# Mutating an antibody Fv against a DUF3572 protein

The target is a DUF3572 domain-containing protein from Rhodospirillum rubrum.

Target sequence: MAPRSSLTPPDAAQALALRALTEIAGDDDLLGRFLVQTGCGPDALRRRITDPAFLGAVLDFILESDATVTRIALALDVPPGRLATARSLLPGATPEGSP

Starting Fv, with each chain numbered sequentially: VH: EVKLEESGGGLVQPGGSMKLSCAASGFDISIFKMDWVRQSPEKGLEWVAEIDNGAHNYAIHYAESVKGRFTVSRDDSKSSVYLQMNSLRAEDTGIYYCSGVALSYWGQGTLVTVSA VL: QVVLTQSPGIMSASPGEKVTITCSASSSVNSMYWFQQKPGTSPKLWIYSTSNLASGVPARFRGSGSGTSYSLTISRMEAEDAATYYCQQSSNGIRTFGGGTKLEIK

Predicted structure:
């Protein structure tokens, strides 16, 4: 395991989101649901993986389901709460509860 | 500007061996599973094999028709996927495509002809 | 292994006609993918995850279905839609394709 002190918190969040996407991309059913929910066509996916806002959308997809959070956190060997923390550090984290 | 380019096809006798290569550019194949799909006039499109990404321990699946005779592999550092075909039969004749990202990218294919 | 049966195997349609191609699965699947192929070219992903059009696919195309019954519909046939269409599913790491439907323009 590489030392995490060499990454800023936003950079660590992007890296974690990319690891999560890599887990999703190896499961056809999960990938299909992700693409539908985000509106990202399969052919655009390669361009989007470097976009921090898109990586935020990866985490949004995961965080909408307790089952998906549990599965991904286990696969990445991280506490489930770290996925939510990483989301808050990426663009597009919108406060809920609009007036 | 995604490109998948298959190579290594040609004429081979029954029982022979052949290795196909697929070179990828324009995307990072290491994130995605990669597939081989073949096509013949008799059978249309037939999935052959897939190899998953490293997060899934490079898990491999084969079509029953090729299991035990074909071996898929990948080298992500070379952006390449390979298909080793042994004990070839006439019914293996067809165009072999490399494909990725839920079959959203396809190469142009390489022709394999198994004939005495 | 899931067997996909497409119907019809071949059909013709005049410009402006509605076209429906069906794909029946031998057991329930989660979603269906559709591919278009023209002679001398590689297949192209046409519809993903049952009902989503791939990039550049005209809005006259529609995918639908669930369980064991799926379809691809063209609301108004155009000459450029003449091609062979394949359905495809993935279950437990195993992909299977339908036998194809060759669609010709009258």
């Amino acid at each position: 395991m590489a030392p995490r002190s060499s990454l800023t918190p936003p950079d660590a969040a992007q890296a974690l989101a990319l690891r999560a996407l890599t887990e999703i991309a190896g499961d056809d059913d999960l990938l299909g649901r992700f693409l539908v929910q985000t509106g990202c066509g399969p052919d655009a996916l390669r361009r989007r993986i470097t976009d921090p806002a898109f990586l935020g959308a990866v985490l949004d997809f995961i965080l909408e389901s307790d089952a998906t959070v549990t599965r991904i956190a286990l696969a990445l060997d991280v506490p489930p709460g770290r996925l939510a923390t990483a989301r808050s550090l990426l663009p597009g984290a919108t406060p809920e509860g609009s007036p | 500007e995604v490109k998948l380019e298959e190579s290594g096809g040609g004429l081979v006798q029954p029982g022979g061996s052949m290795k196909l290569s697929c070179a990828a550019s324009g995307f990072d194949i290491s994130i995605f599973k990669m597939d081989w799909v073949r096509q013949s006039p008799e059978k249309g499109l037939e999935w052959v094999a897939e190899i998953d990404n490293g997060a899934h321990n490079y898990a491999i699946h084969y079509a029953e028709s090729v299991k035990g005779r074909f071996t898929v592999s990948r080298d992500d550092s070379k952006s390449s996927v390979y298909l080793q075909m042994n004990s070839l039969r006439a019914e293996d004749t067809g165009i072999y495509y490399c494909s990725g990202v839920a079959l959203s990218y396809w190469g142009q294919g390489t022709l394999v002809t198994v004939s005495a | 292994q899931v067997v996909l049966t497409q119907s019809p195997g071949i059909m013709s349609a005049s410009p402006g006609e509605k076209v429906t191609i069906t794909c029946s699965a031998s057991s329930s699947v989660n979603s269906m993918y559709w591919f278009q192929q023209k002679p001398g070219t590689s297949p192209k992903l046409w519809i993903y995850s049952t009902s989503n059009l791939a990039s550049g696919v005209p809005a006259r195309f529609r995918g639908s279905g669930s369980g064991t019954s799926y379809s691809l519909t063209i609301s108004r046939m155009e000459a450029e839609d003449a091609a062979t269409y394949y359905c495809q599913q993935s279950s437990n790491g195993i992909r299977t394709f339908g036998g194809g439907t060759k669609l010709e323009i009258k």

All structures and binding effects described here are predicted by computation, not measured in a laboratory.

## 1. Light Y48W

Put simply, light Y48W is predicted to make this binder stick to the target more tightly. The framework tyrosine rests against target G41 and P42. Tryptophan keeps those contacts and extends to L35, V36 and C40, while heavy V101 also meets P42. The larger ring system probably helps by covering more of this nonpolar patch, which runs from a helix across a loop. The candidate becomes the best design so far.

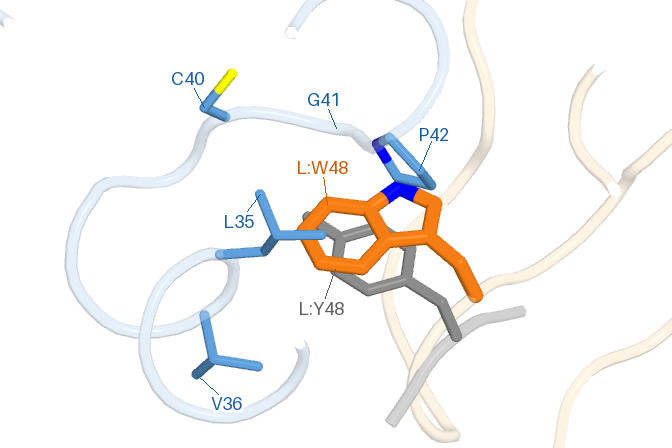
Light Y48W beside target L35, V36, C40, G41 and P42, with the old side chain gray, the new one orange and target residues blue. Each close-up shows one of several predicted models, with close polar atoms joined by dashes; only those that persist from model to model count as bonds in the text.

## 2. Heavy A55G

Carrying heavy A55G, the binder is expected to attach much less firmly. In CDR-H2, the alanine lies against target T22, whereas glycine makes no lasting contact. Heavy K33 and H56 gain hydrogen bonds, but heavy F32, K33 and D52 lose packing against target A25, D28 and G26, respectively. Removing the methyl group may both leave a gap and loosen the loop. Alanine is retained.

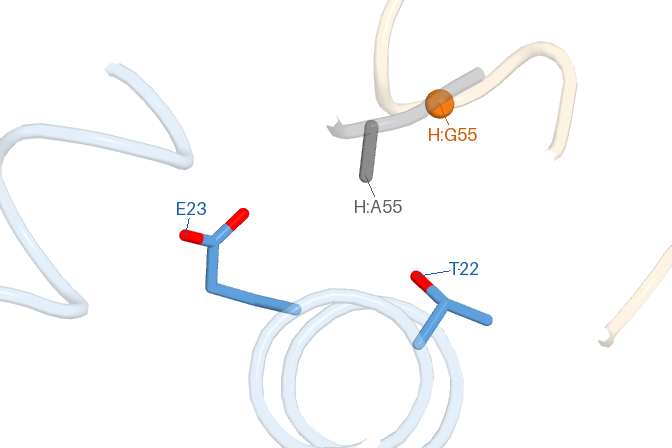
Heavy A55G with target T22 and E23.

## 3. Heavy I31F

On the matter of heavy I31F, predicted binding suffers greatly. The CDR-H1 isoleucine only grazes target L18, T22, A25 and I49, while phenylalanine sits firmly against L18 and I49. An aromatic ring would seem to suit these hydrophobic residues, so the contacts do not explain the loss. The mutation is dropped.

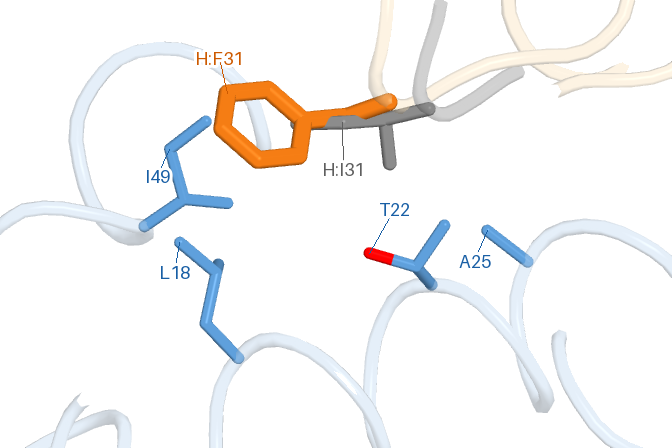
Heavy I31F among target L18, T22, A25 and I49.

## 4. Heavy D52K and A55Y

With heavy D52K and A55Y together, modelled affinity falls sharply. Lysine keeps the aspartate's contact with target G26 and adds a hydrogen bond to its backbone. Tyrosine reaches target R19 as well as the T22 that alanine touches, while heavy S104 loses contact with target D43. The charge reversal or the added bulk could unsettle CDR-H2, but their effects cannot be separated. Neither is kept.

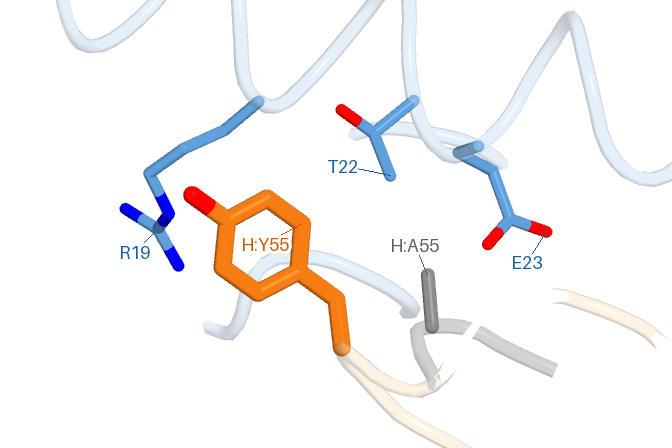
Heavy A55Y with target R19, T22 and E23.

## 5. Heavy G26D

The sequence containing heavy G26D is predicted to bind much more loosely. This CDR-H1 position is only marginally in touch with target R46 before and after, and the aspartate forms no salt bridge. Nearby, heavy I31 settles against target T22 and I49, and heavy F32 gains R46 but loses A25. Glycine may permit a loop shape that aspartate disfavors, and it stays.

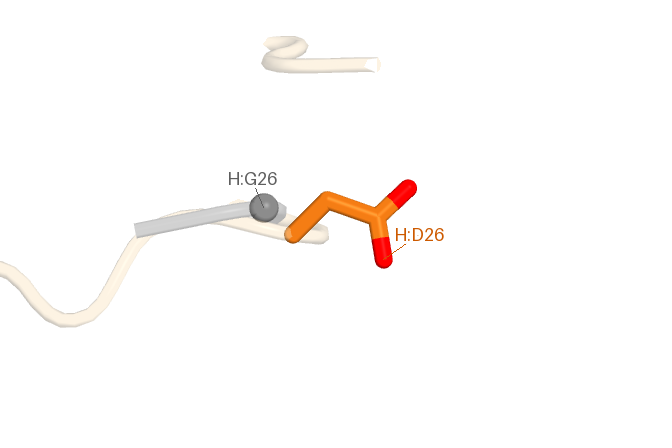
Heavy G26D, with no target residue near enough to be drawn.

## 6. Heavy Y105F

Heavy Y105F has essentially no computed effect on binding. The CDR-H3 tyrosine lies against target D43 and hydrogen bonds to its backbone. Phenylalanine loses that bond, keeps the packing and adds contact with target R46. Either the hydroxyl contributes little or the new contact offsets its loss. The best design so far keeps tyrosine.

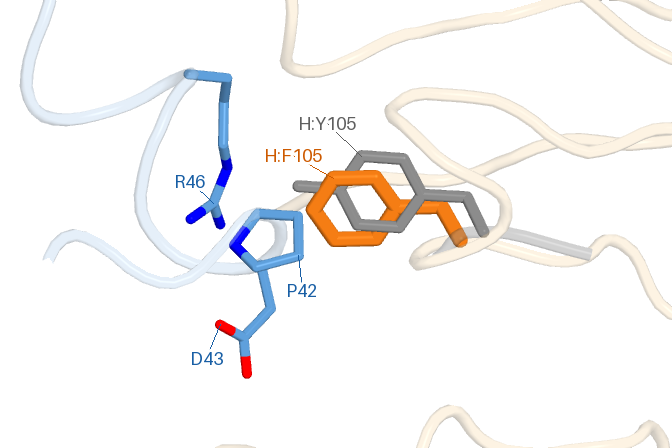
Heavy Y105F with target P42, D43 and R46.

## 7. Heavy F27W

Put simply, heavy F27W is expected to weaken the binder's grip. Both rings lie against target R46, so the larger one finds no new partner. Its CDR-H1 neighbors shift as they do with heavy G26D: I31 meets target T22 and I49, and F32 trades A25 for R46. The extra bulk may push the loop out of its preferred fit. Phenylalanine is retained.

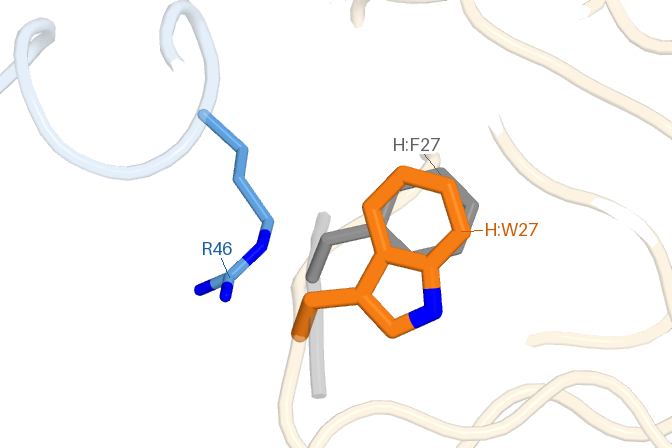
Heavy F27W next to target R46.

## 8. Heavy S104L and light W48Y

Carrying heavy S104L and light W48Y, the binder is predicted to attach far less firmly. In CDR-H3, serine contacts target P42 and D43, but leucine holds neither. The restored light tyrosine gives up the patch from target L35 to P42 and merely brushes G32 and V36.

New hydrogen bonds from heavy K33, heavy H56 and light Y33, along with lost packing at target G26 and D28, suggest a shifted pose. Candidate 1 implies that losing tryptophan accounts for some of the cost, and leucine may add crowding. Both mutations are discarded.

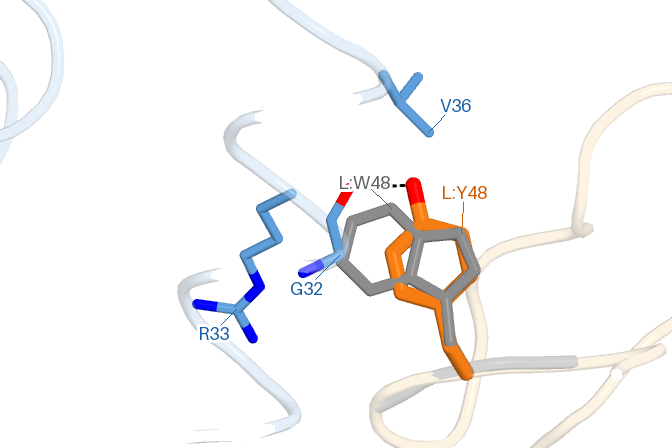
Light W48Y with target G32, R33 and V36, the old binder being superimposed on the new pose.

## 9. Heavy E50D

On the matter of heavy E50D, modelled binding suffers. The CDR-H2 glutamate sits close to the like charge of target D28, and the shorter aspartate withdraws from it. Heavy E1 also gains a salt bridge to target R46. However, heavy K33 loses contact with target G26, and light S90 loses its hydrogen bond to D28. Glutamate may help organize these neighbors despite the repulsion, and it remains.

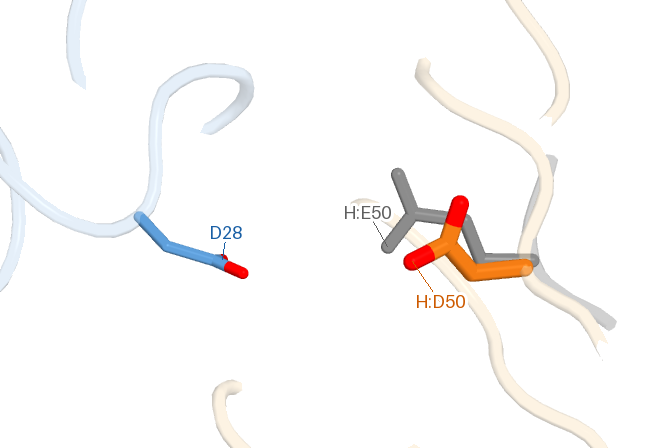
Heavy E50D near target D28.

## 10. Heavy A102I

When heavy A102I modifies the binder, its predicted affinity rises. The CDR-H3 alanine scarcely reaches target P42, whereas isoleucine rests against L31 on a target helix. Light S90 loses its hydrogen bond to target D28, but burying more hydrophobic surface probably outweighs this. The candidate, which also carries light W48, is now the best design so far.

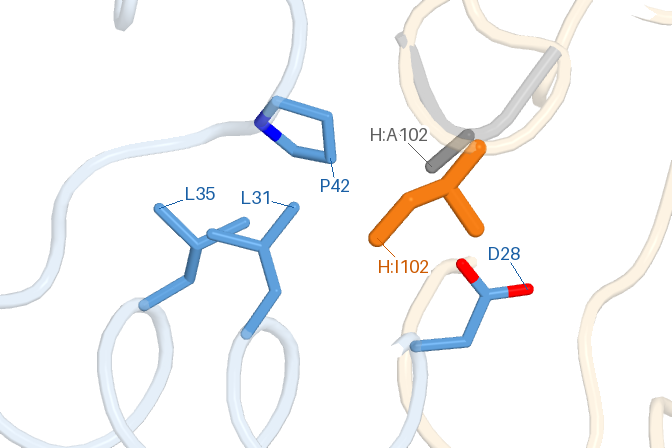
Heavy A102I among target D28, L31, L35 and P42.

## 11. Heavy N53I and light S90N

The sequence containing heavy N53I and light S90N is expected to bind far more loosely. In CDR-H2, isoleucine cannot reproduce the asparagine's hydrogen bond to the backbone of target T22 and only skims that residue. In CDR-L3, the new asparagine turns a faint contact with target D28 into packing and a hydrogen bond.

Heavy I31 and light L45 gain contacts, while heavy F32 loses target A25 and heavy K33 no longer lies against D28. The missing backbone bond is a plausible cause, though the pair cannot establish it. Neither mutation is carried forward.

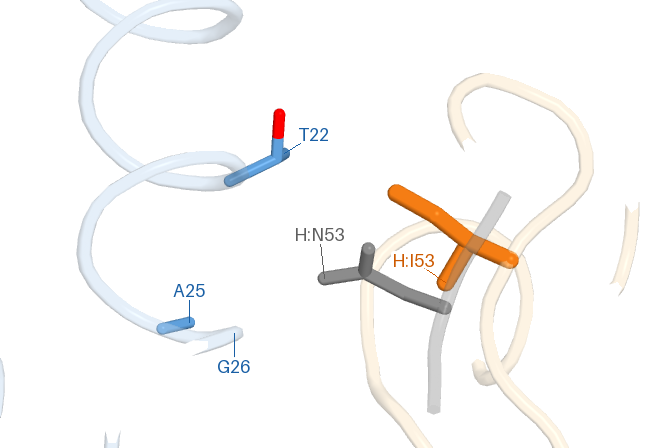
Heavy N53I with target T22, A25 and G26.

## 12. Heavy D52S and light Y33F

Heavy D52S with light Y33F is computed to be unfavorable for binding. Serine retains only a trace of the aspartate's contact with target G26, and the CDR-L1 phenylalanine loses the tyrosine's slight touch on target G32. Heavy K33 also stops packing against target D28. Both mutations trim the interface and either could be responsible, so both are dropped.

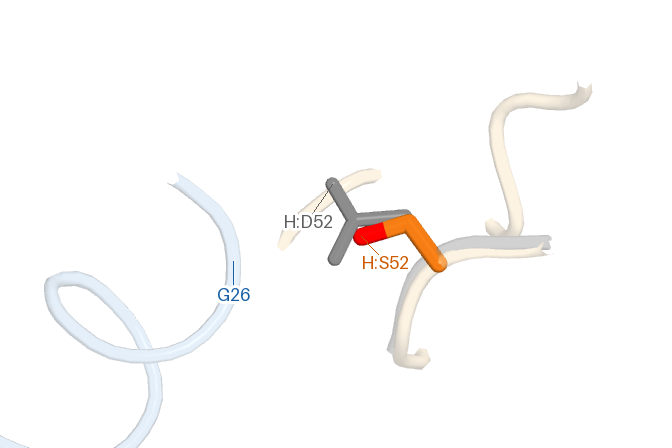
Heavy D52S beside target G26.

## 13. Heavy I31F with heavy I102 present

Put simply, heavy I31F is here predicted to leave the binder sticking about as tightly as before. Phenylalanine again meets target L18 and I49, replacing the isoleucine's glancing contacts with T22, A25 and I49. The contacts do not explain why the large penalty of candidate 3 is absent, although this design has heavy I102. The ring helps in neither setting, and isoleucine stays.

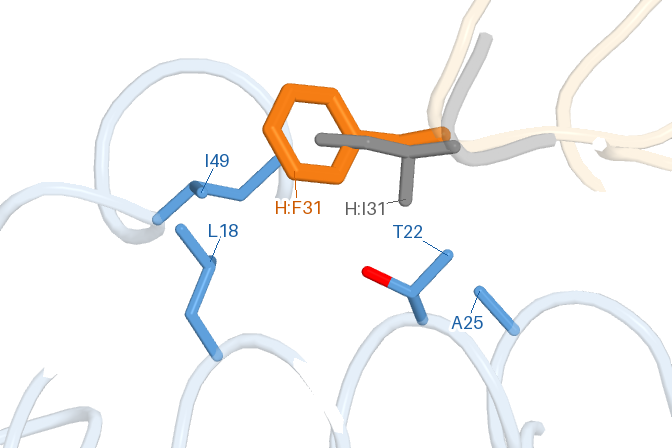
Heavy I31F with target L18, T22, A25 and I49.

## 14. Heavy N53M

Carrying heavy N53M, the binder is expected to attach much less firmly. Methionine lies against target T22 and A25 but forfeits the hydrogen bond to the T22 backbone. Light L45 gains target P42, while heavy F32, K33 and D52 lose packing against A25, D28 and G26. Together with candidate 11, this suggests that the asparagine's polar amide positions CDR-H2 in a way these hydrophobic side chains cannot. It is retained.

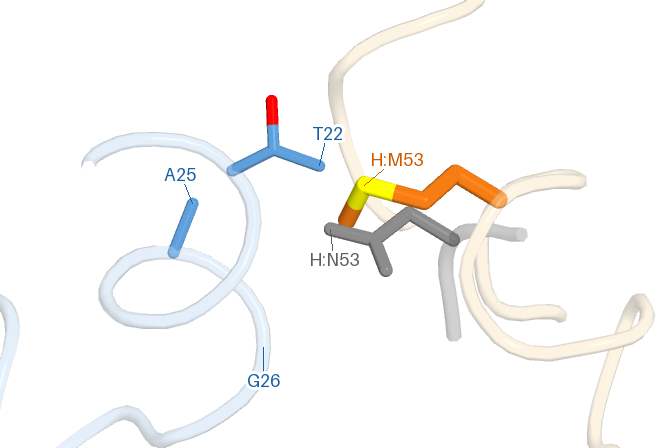
Heavy N53M with target T22, A25 and G26.

## 15. Heavy I102L and light R95L

On the matter of heavy I102L and light R95L, predicted binding improves. Heavy L102 keeps the isoleucine's contact with target L31 and also reaches D28 and P42. In CDR-L3, light L95 gives up the arginine's salt bridge and only brushes D28.

Light S90 regains its hydrogen bond to D28, light L45 meets P42, and heavy E50 no longer sits close to D28. Heavy K33 loses packing against G26 and D28 but keeps its salt bridge. A better fit around D28 may repay the lost charge pair, though neither mutation can be credited alone. Both are kept.

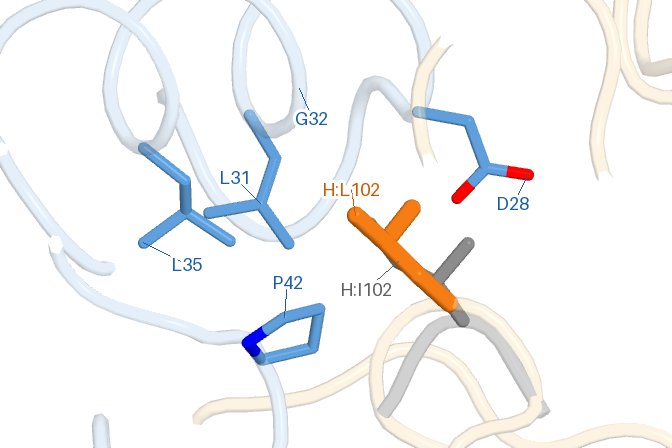
Heavy I102L among target D28, L31, G32, L35 and P42.

## What the target wants from a binder

The best design overall carries light Y48W, heavy A102L and light R95L. It is predicted to bind far better than the starting Fv, and its interface is modelled with confidence.

Final sequence: VH: EVKLEESGGGLVQPGGSMKLSCAASGFDISIFKMDWVRQSPEKGLEWVAEIDNGAHNYAIHYAESVKGRFTVSRDDSKSSVYLQMNSLRAEDTGIYYCSGVLLSYWGQGTLVTVSA VL: QVVLTQSPGIMSASPGEKVTITCSASSSVNSMYWFQQKPGTSPKLWIWSTSNLASGVPARFRGSGSGTSYSLTISRMEAEDAATYYCQQSSNGILTFGGGTKLEIK

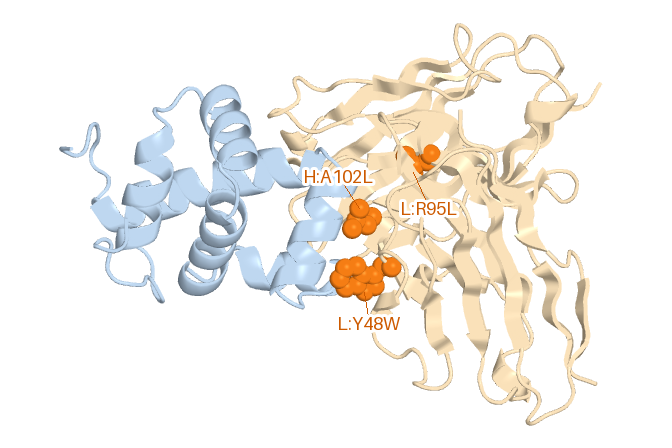
The final complex, with the target pale blue, the binder pale orange and side chains that differ from the start as orange spheres.

The predictions favor hydrophobic coverage of the target surface from L31 to P42. Tryptophan at light 48 spans L35, V36 and C40 to P42, while a branched aliphatic side chain at heavy 102 reaches L31. Heavy V101, heavy S104 and light L45 surround P42.

The acidic target residues suit polar partners. D28 pairs with heavy K33 and light S90, and D29 hydrogen bonds to light N30, while the salt bridge from light R95 appears dispensable alongside heavy L102. Along the target helix from T22 to G26, the models favor the original CDR-H2, with backbone hydrogen bonds from heavy N53 and H56 and close packing from D52 and A55. Heavy F32 covers target A25 and L45, heavy F27 suits R46, and either tyrosine or phenylalanine serves at heavy 105 beside D43.

The predictions argue against hydrophobic replacements for heavy N53, removing the methyl of heavy A55, shortening heavy E50, putting aspartate at heavy 26 and enlarging heavy F27. Phenylalanine at heavy 31 offers no gain. An added contact is not enough in itself, since several candidates gain one and are still predicted to bind more weakly.